Interviewer: The target is a small secreted protein from Diatrypaceae, with this sequence: MQFNTFTTAVLAALGLAAQAYGVTYELFTDANCQNKLTDLVIDPVSCATPSPGWSSMKLLGPGDDRTVTVYSVNNCGTPSAGSQQYAADYADCLGNFGFVANAAGLF

The starting design is an 89-residue minibinder: DLRRHFERAEELFDQLAEALQSGGDPEEIARLARELFEELRILKKQNKGISPLAHFVAYLLSVGSITDEERREFREELQRHRREALAAQ

This is the structural model for those sequences.
């Protein structure tokens, strides 16, 4: 298998932003941040697809003025799929997705 | 001013999509992608709902190709956001 050097270079160029860190969330299986599943670091512009899905999440550690998006499907490449957006500096439980989340991105 | 950023994002996406379909120069693709992400960042400050379009662009870059359906989906979503943003003024 070969990764295209062109694709790798383009992805590397996208990572040159001044703020390259991800933001970390605790993920929960219930909608009220009671039953912890795992911690997830969501890196900028990438698509995180942890398994199994989650129904609420809570910021763990410092946030910032970016936007986290959760998706109902396990990819970020379907713009018409159900999604919800939240400020990445909101510290309380986020549990109003309206679906079980299967992917997350930060932008 | 907001109209100008939407128009630029549309133009940049069209150029990026064409480069992806034709096997264009990786440095040109990287430049187009950076410029498109900058316009999307500006637009996202007004509407967080722009964020999925940025992730869609990142996905397309990771695959290295784009279908006609994916081009249509991006354009339709961006134009929907444009209509909503301009109607709110």
């Amino acid at each position: 298998m070969q990764f295209n050097t062109f694709t790798t270079a383009v992805l590397a160029a996208l990572g040159l932003a001044a703020q390259a860190y991800g933001v970390t969330y605790e993920l929960f299986t219930d909608a009220n941040c009671q039953n912890k599943l795992t911690d997830l670091v969501i890196d900028p512009v990438s698509c995180a697809t942890p398994s199994p899905g989650w129904s609420s999440m809570k910021l763990l550690g410092p946030g910032d003025d970016r936007t986290v998006t959760v998706y109902s499907v396990n990819n970020c490449g379907t713009p018409s799929a159900g999604s919800q957006q939240y400020a990445a500096d909101y510290a309380d439980c986020l549990g109003n997705f309206g679906f079980v989340a299967n992917a997350a991105g930060l932008f | 001013d907001l109209r100008r950023h939407f128009e630029r994002a549309e133009e940049l996406f069209d150029q990026l999509a064409e480069a992806l379909q034709s096997g264009g120069d990786p440095e040109e693709i990287a430049r187009l992608a950076r410029e498109l992400f900058e316009e999307l960042r500006i637009l996202k400050k007004q509407n967080k709902g722009i964020s999925p379009l940025a992730h869609f662009v990142a996905y397309l870059l990771s695959v290295g190709s784009i279908t006609d359906e994916e081009r249509r989906e991006f354009r339709e979503e961006l134009q929907r956001h444009r209509r909503e943003a301009l109607a709110a003024q």

Designer: All the structures and outcomes we discuss are computed predictions, and none has been checked by experiment.

Interviewer: How does the binder variant I29L/E77K stack up against the starting design on predicted binding?

Designer: Far behind it. Binder Ile29, in helix 2, rests against target Phe6, while binder Glu77, in helix 4, only grazes target Pro79. With one side chain rebranched and the other reversed in charge, the binder has no reliable placement on the target. Either mutation could be responsible, and the starting design remains the current lead.

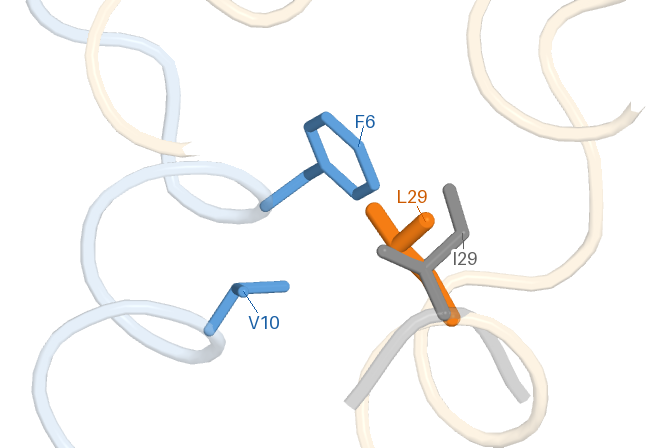
I29L is overlaid on the earlier pose near target Phe6 and Val10, with the old side chain gray, the new one orange and target residues blue. Each close-up shows one of several predicted models, with close polar atoms joined by dashes; the discussion ignores those that don't recur across predictions.

Interviewer: Would A54L/L61A be considered an affinity-maturing change?

Designer: No, it sharply erodes predicted affinity. In binder helix 3, Ala54 sits against target Phe107 and Leu61 against target Val10. The variant finds no convincing fit. Leucine may crowd the phenylalanine ring, while alanine may be too short to reach the valine, but this step cannot separate those effects.

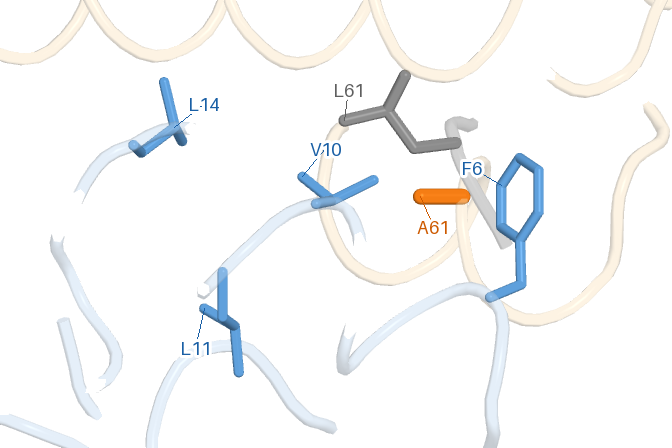
L61A is shown with target Phe6, Val10, Leu11 and Leu14.

Interviewer: So if I introduce H55R/E73L, does binding go down?

Designer: Yes, it is predicted to drop steeply. Binder His55 lies against target Val45, Gly105 and Leu106, whereas binder Glu73 just brushes target Pro79. The new contacts are too uncertain to read. A long, positively charged arginine may suit the histidine's site poorly, though E73L could contribute.

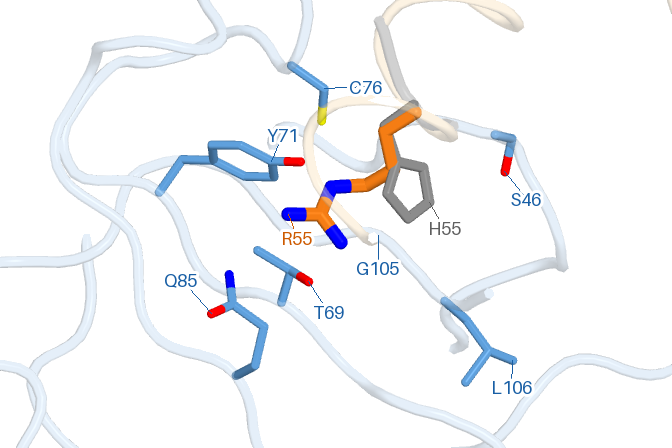
H55R is overlaid on the earlier pose near target Tyr71, Cys76, Gly105 and Leu106.

Interviewer: How does F37K/P52Y compare with the current lead?

Designer: Its modelled binding is far weaker. Binder Phe37 nestles among target Leu14, Val45 and Phe107, and binder Pro52 meets target Tyr71 and Gln85. No dependable complex emerges after the mutations. Lysine would bring a charge into a hydrophobic cluster, and tyrosine needs much more room than proline, so both are plausible causes.

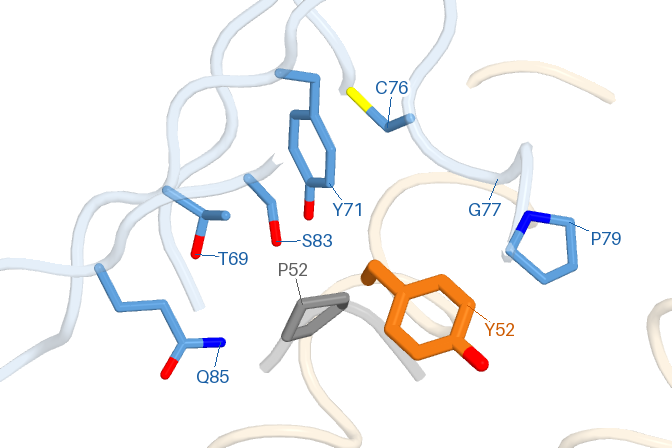
P52Y appears beside target Tyr71, Pro79, Ser83 and Gln85.

Interviewer: Does R34E/S51P mature affinity?

Designer: No, computed affinity falls a long way. Binder Arg34 skims target Ala13, and binder Ser51 touches target Phe107. Where the variant sits is unclear. Proline lacks a backbone amide hydrogen and may distort this part of helix 3, although the charge reversal at binder position 34 cannot be excluded.

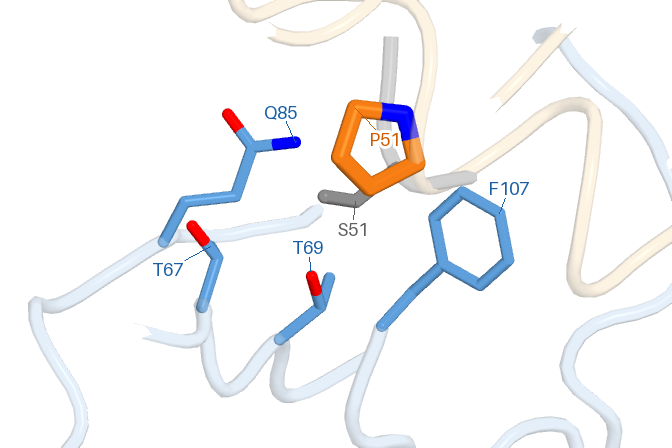
S51P is drawn with target Thr67, Thr69, Gln85 and Phe107.

Interviewer: If I introduce R41N, does binding go down?

Designer: Yes, the prediction is a large drop. Binder Arg41, in helix 2, lies against target Phe107, and with asparagine the binder has no well-defined position on the target. Arginine offers an aromatic ring both a long carbon chain and a positive charge. I infer that the interface, as it stands at this step, depends on that support.

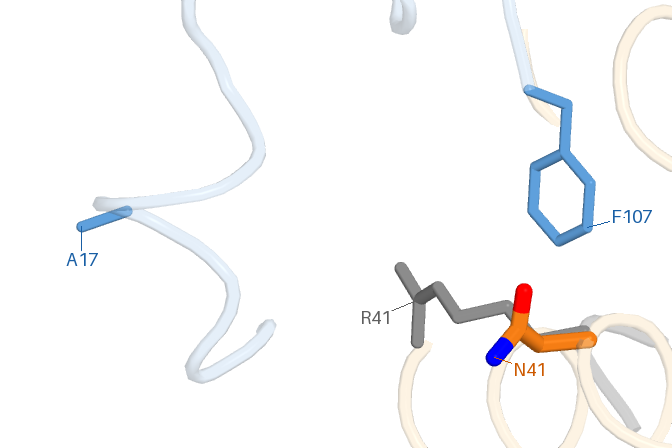
R41N is shown near target Ala17 and Phe107.

Interviewer: Where does R41E/E77N stand against the current lead?

Designer: Behind it on predicted binding. Binder Glu41 keeps only a glancing contact with target Phe107. Binder Asn77 settles more closely against target Pro79 than the glutamate does, and binder His55 picks up target Cys76. Those gains may fail to offset the looser hold on the phenylalanine, but the two mutations are not separated here.

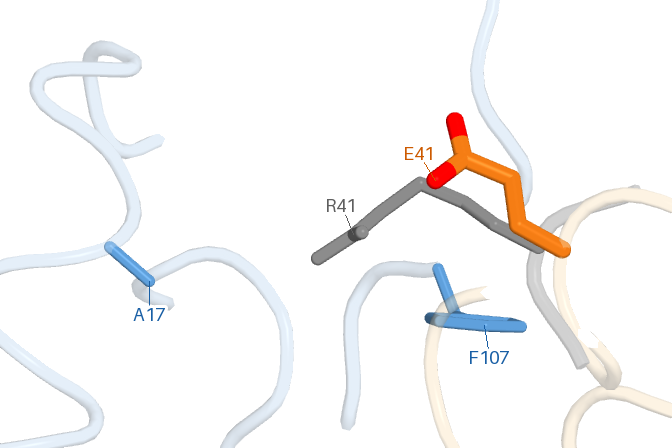
R41E is shown near target Ala17 and Phe107.

Interviewer: Would P26N/F56H count as affinity maturation?

Designer: No, it erodes expected affinity. Binder Pro26 touches target Phe6, and binder Phe56 covers the target loop at Gly77 and Pro79. Both replacements are more polar, which may weaken these largely nonpolar contacts. The variant's placement is too doubtful to show which matters.

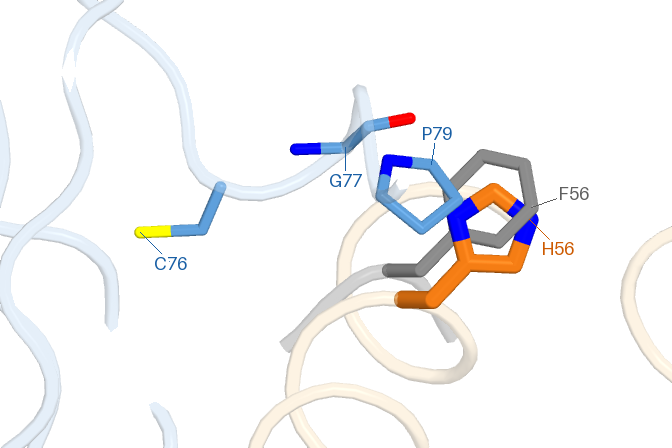
F56H appears with target Cys76, Gly77 and Pro79.

Interviewer: And with R34V/Y59L, does binding go down?

Designer: Yes, modelled binding drops heavily. Binder Arg34 is at the fringe of the interface by target Ala13, and binder Tyr59 lies over target Gly77. The variant yields no trustworthy arrangement. A flat ring may cover the glycine backbone better than leucine can, and valine is a poorer helix former than arginine, so either could hurt.

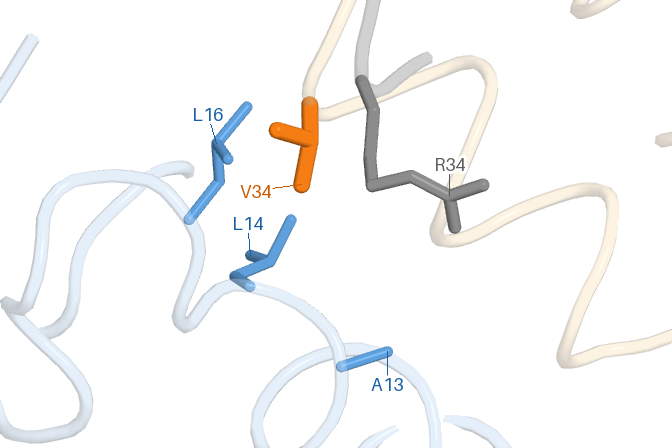
R34V is drawn beside target Ala13, Leu14 and Leu16.

Interviewer: How does H55D stack up against the current lead?

Designer: Ahead of it on predicted binding. Binder His55 touches target Val45, Gly105 and Leu106. The aspartate keeps the Gly105 contact and now meets target Tyr71, forming a hydrogen bond with it. Elsewhere, binder Lys44 gains a hydrogen bond to target Thr67, and binder Ser51 comes against that same threonine.

A short carboxylate is a good acceptor for a tyrosine hydroxyl, and it may also let the binder seat better along the target's strands. As the only mutation, H55D earns the credit, and it is carried forward in the current lead.

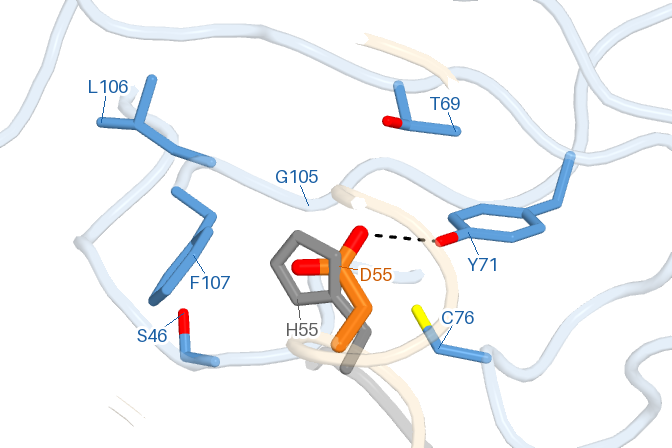
H55D is shown among target Thr69, Tyr71, Gly105, Leu106 and Phe107.

Interviewer: On that background, is R34M/A54T an affinity-maturing change?

Designer: No, predicted affinity is much lower. In the current lead, binder Arg34 contacts target Ala13 and binder Ala54 contacts target Phe107. The variant cannot be placed with any certainty. Threonine branches close to the backbone and may be too bulky beside the ring, though the methionine could share the blame.

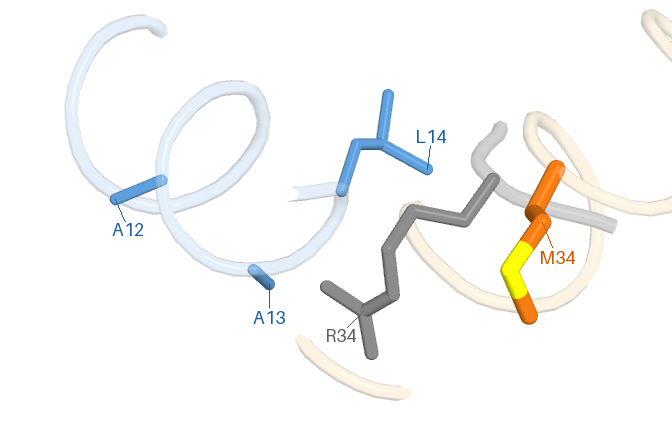
R34M appears near target Ala12, Ala13 and Leu14.

Interviewer: So if I introduce A54V alone, does binding go down?

Designer: Yes, computed binding falls sharply. The methyl group of binder Ala54 sits against target Phe107, and enlarging it to valine is enough to leave no credible complex. Leucine and threonine here also belong to much poorer variants, but this step isolates the position. The likely reason is a space too tight for anything much larger than alanine.

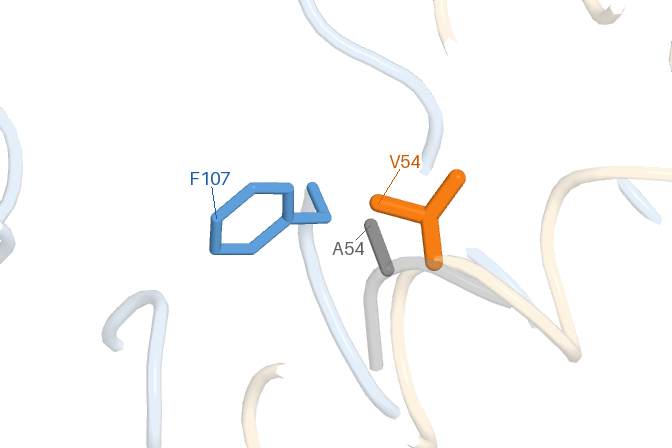
A54V is shown beside target Phe107.

Interviewer: How does F37Q/F56Y measure up to the current lead?

Designer: It is predicted to bind far less well. Binder Phe37 bridges target Leu14, Val45 and Phe107, while binder Phe56 lies on target Gly77 and Pro79. The variant's contacts remain unresolved. Like lysine earlier, glutamine puts a polar group in a greasy site. That suggests position 37 needs hydrophobic bulk, although each replacement comes with a second mutation.

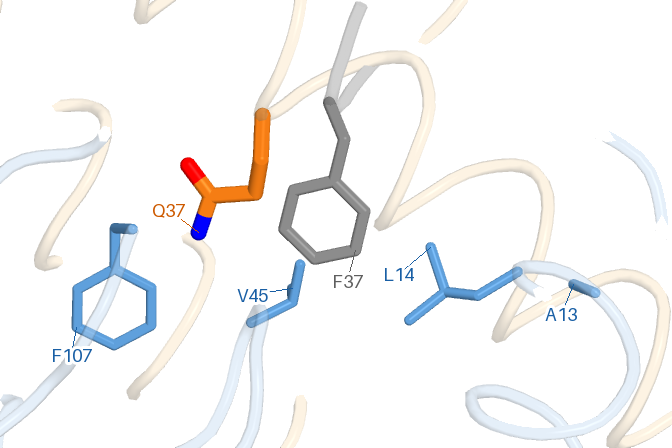
F37Q is drawn with target Ala13, Leu14, Val45 and Phe107.

Interviewer: Would K48P/D55H mature affinity?

Designer: No, it lowers modelled affinity. Binder Lys48 touches target Thr67 and Ala87, whereas proline there meets target Gln85. The restored histidine contacts target Cys76, Gly105, Leu106 and Phe107 but gives up the hydrogen bond to Tyr71.

The surroundings shift too. Binder Ser51 loses target Thr67 and binder Pro52 loses target Gln85, while binder Lys44 and Leu53 gain contact with target Thr67 and Pro79, respectively. Undoing H55D probably costs something, and the proline may add to it.

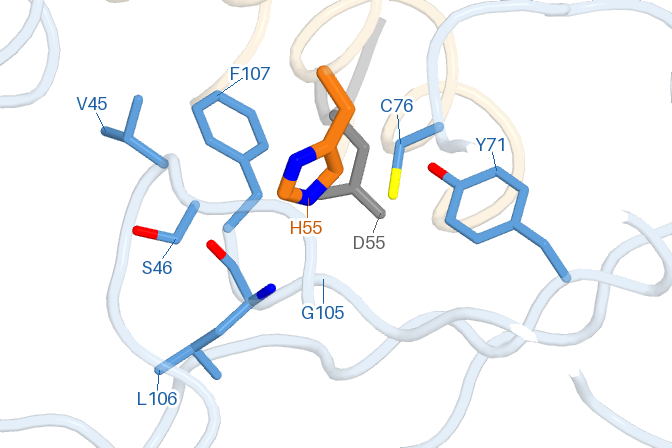
D55H appears among target Tyr71, Cys76, Gly105, Leu106 and Phe107.

Interviewer: If I put in L40P, does binding go down?

Designer: Yes, a steep drop is expected. Binder Leu40 is one of the side chains surrounding target Phe107, and the proline variant has no clear docking position. Proline within helix 2 probably both removes that hydrophobic contact and disturbs the helix carrying its neighbours.

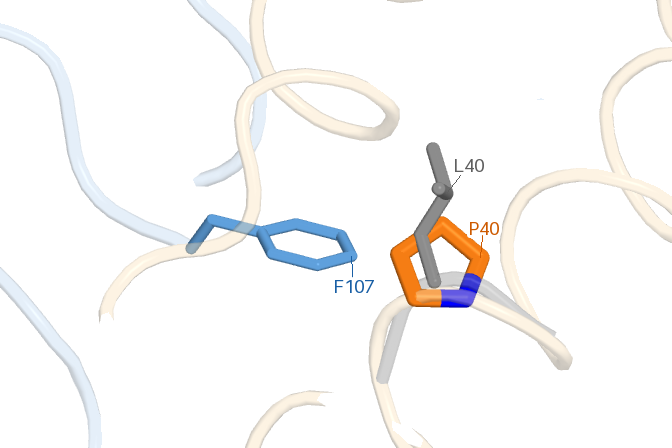
L40P is overlaid on the earlier pose beside target Phe107.

Interviewer: How does E73Y stack up against the current lead?

Designer: Roughly level in predicted binding. Binder Glu73, in helix 4, hardly reaches target Pro79, while tyrosine makes fuller contact with it. Aromatic rings often pair well with proline, so the contacts do not explain the lack of benefit. The mutation is not kept.

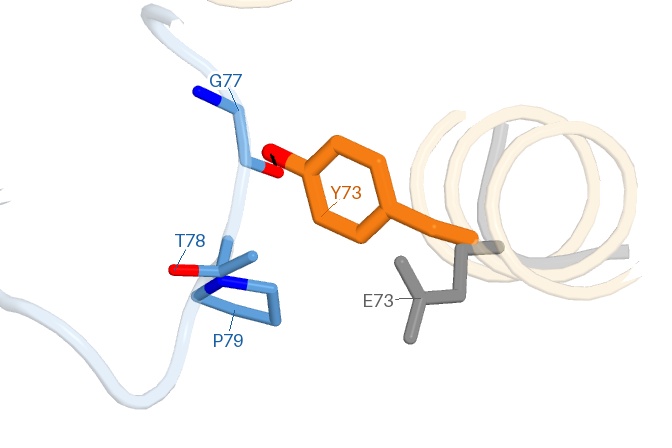
E73Y is shown with target Gly77, Thr78 and Pro79.

Interviewer: Would S51A/Y59F be considered affinity-maturing?

Designer: Yes, it is predicted to mature affinity. Each mutation removes a hydroxyl from helix 3 while keeping the same partner: binder Ala51 still meets target Thr67, and binder Phe59 still covers target Gly77. Binder Lys44 also gains closer contact with target Thr67.

Alanine favors a helix, and shedding hydroxyls may make these surfaces easier to bury, but neither mutation can be credited alone. Both join H55D in the current lead.

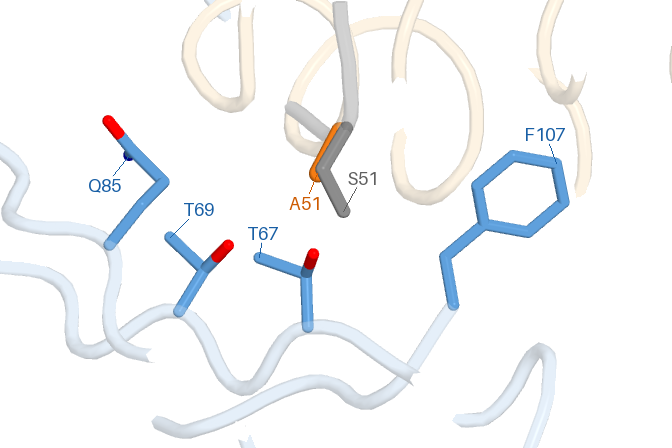
S51A is drawn near target Thr67, Thr69, Gln85 and Phe107.

Interviewer: So if I now introduce R41N/K48M, does binding go down?

Designer: No, predicted binding goes up. Binder Asn41 touches target Phe107, as the arginine does. Binder Met48 keeps the lysine's contacts with target Thr67, Gln85 and Tyr86, but not Ala87. Methionine offers similar reach without a charge, which may suit lying across these strands.

Yet R41N alone is strongly unfavorable in the starting design. Either K48M or the mutations already kept may make asparagine acceptable, and the contacts do not settle which. Both mutations are carried forward.

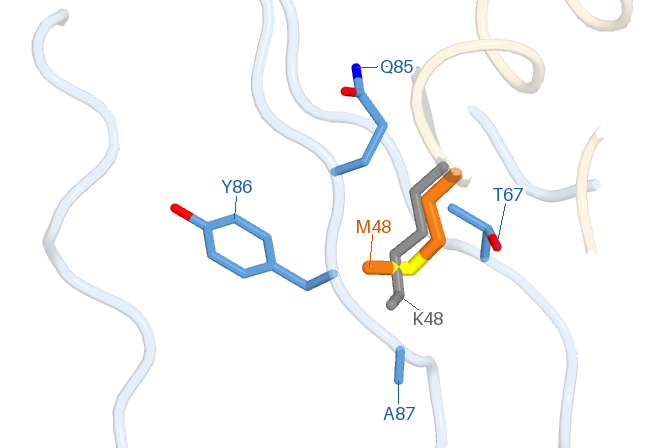
K48M appears with target Thr67, Gln85, Tyr86 and Ala87.

Interviewer: Which design comes out best overall?

Designer: The one carrying R41N/K48M/S51A/H55D/Y59F. It is predicted to bind far better than the starting design, and its interface is modelled with confidence. Its sequence is: DLRRHFERAEELFDQLAEALQSGGDPEEIARLARELFEELNILKKQNMGIAPLADFVAFLLSVGSITDEERREFREELQRHRREALAAQ

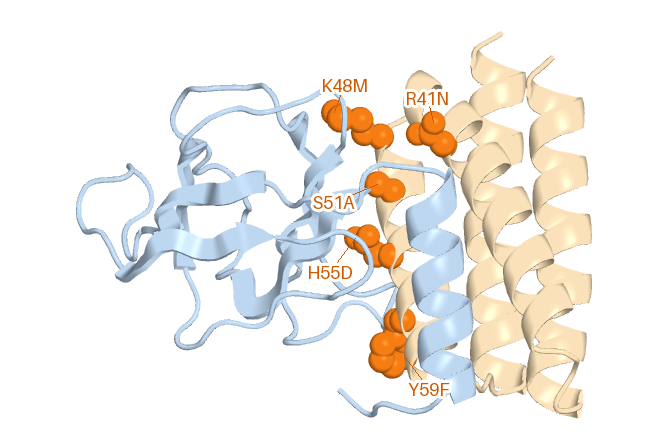
The whole final complex shows the target in pale blue and the binder in pale orange, with side chains that differ from the start as orange spheres.

Interviewer: What does this target want from a binder?

Designer: The predictions favor a close, mostly hydrophobic fit around target Phe107. The binder supplies it with aromatic Phe37, which also reaches target Leu14, aliphatic Leu40 and a small Ala54. Binder position 41 borders the same residue, but whether asparagine serves there depends on the rest of the design.

Along the target's strands, they favor well-placed hydrogen bonds: binder Asp55 to target Tyr71, and binder Lys44 to target Thr67 and the backbone of Phe107. Between these sit the binder's uncharged Met48 and compact Ala51 and Pro52.

On the flanks, the binder's Phe56 and Phe59 lay aromatic rings over the target loop containing Gly77 and Pro79. Nonpolar binder residues complete the surface, with Leu20, Pro26 and Ile29 around target Phe6, Leu61 on target Val10, and Ala58 on target Val45.

The clearest things to avoid in the binder are extra bulk at position 54 and proline at 40. Polar residues at 37, arginine at 55 and proline at 48 or 51 also look unfavorable, though that evidence comes only from paired mutations.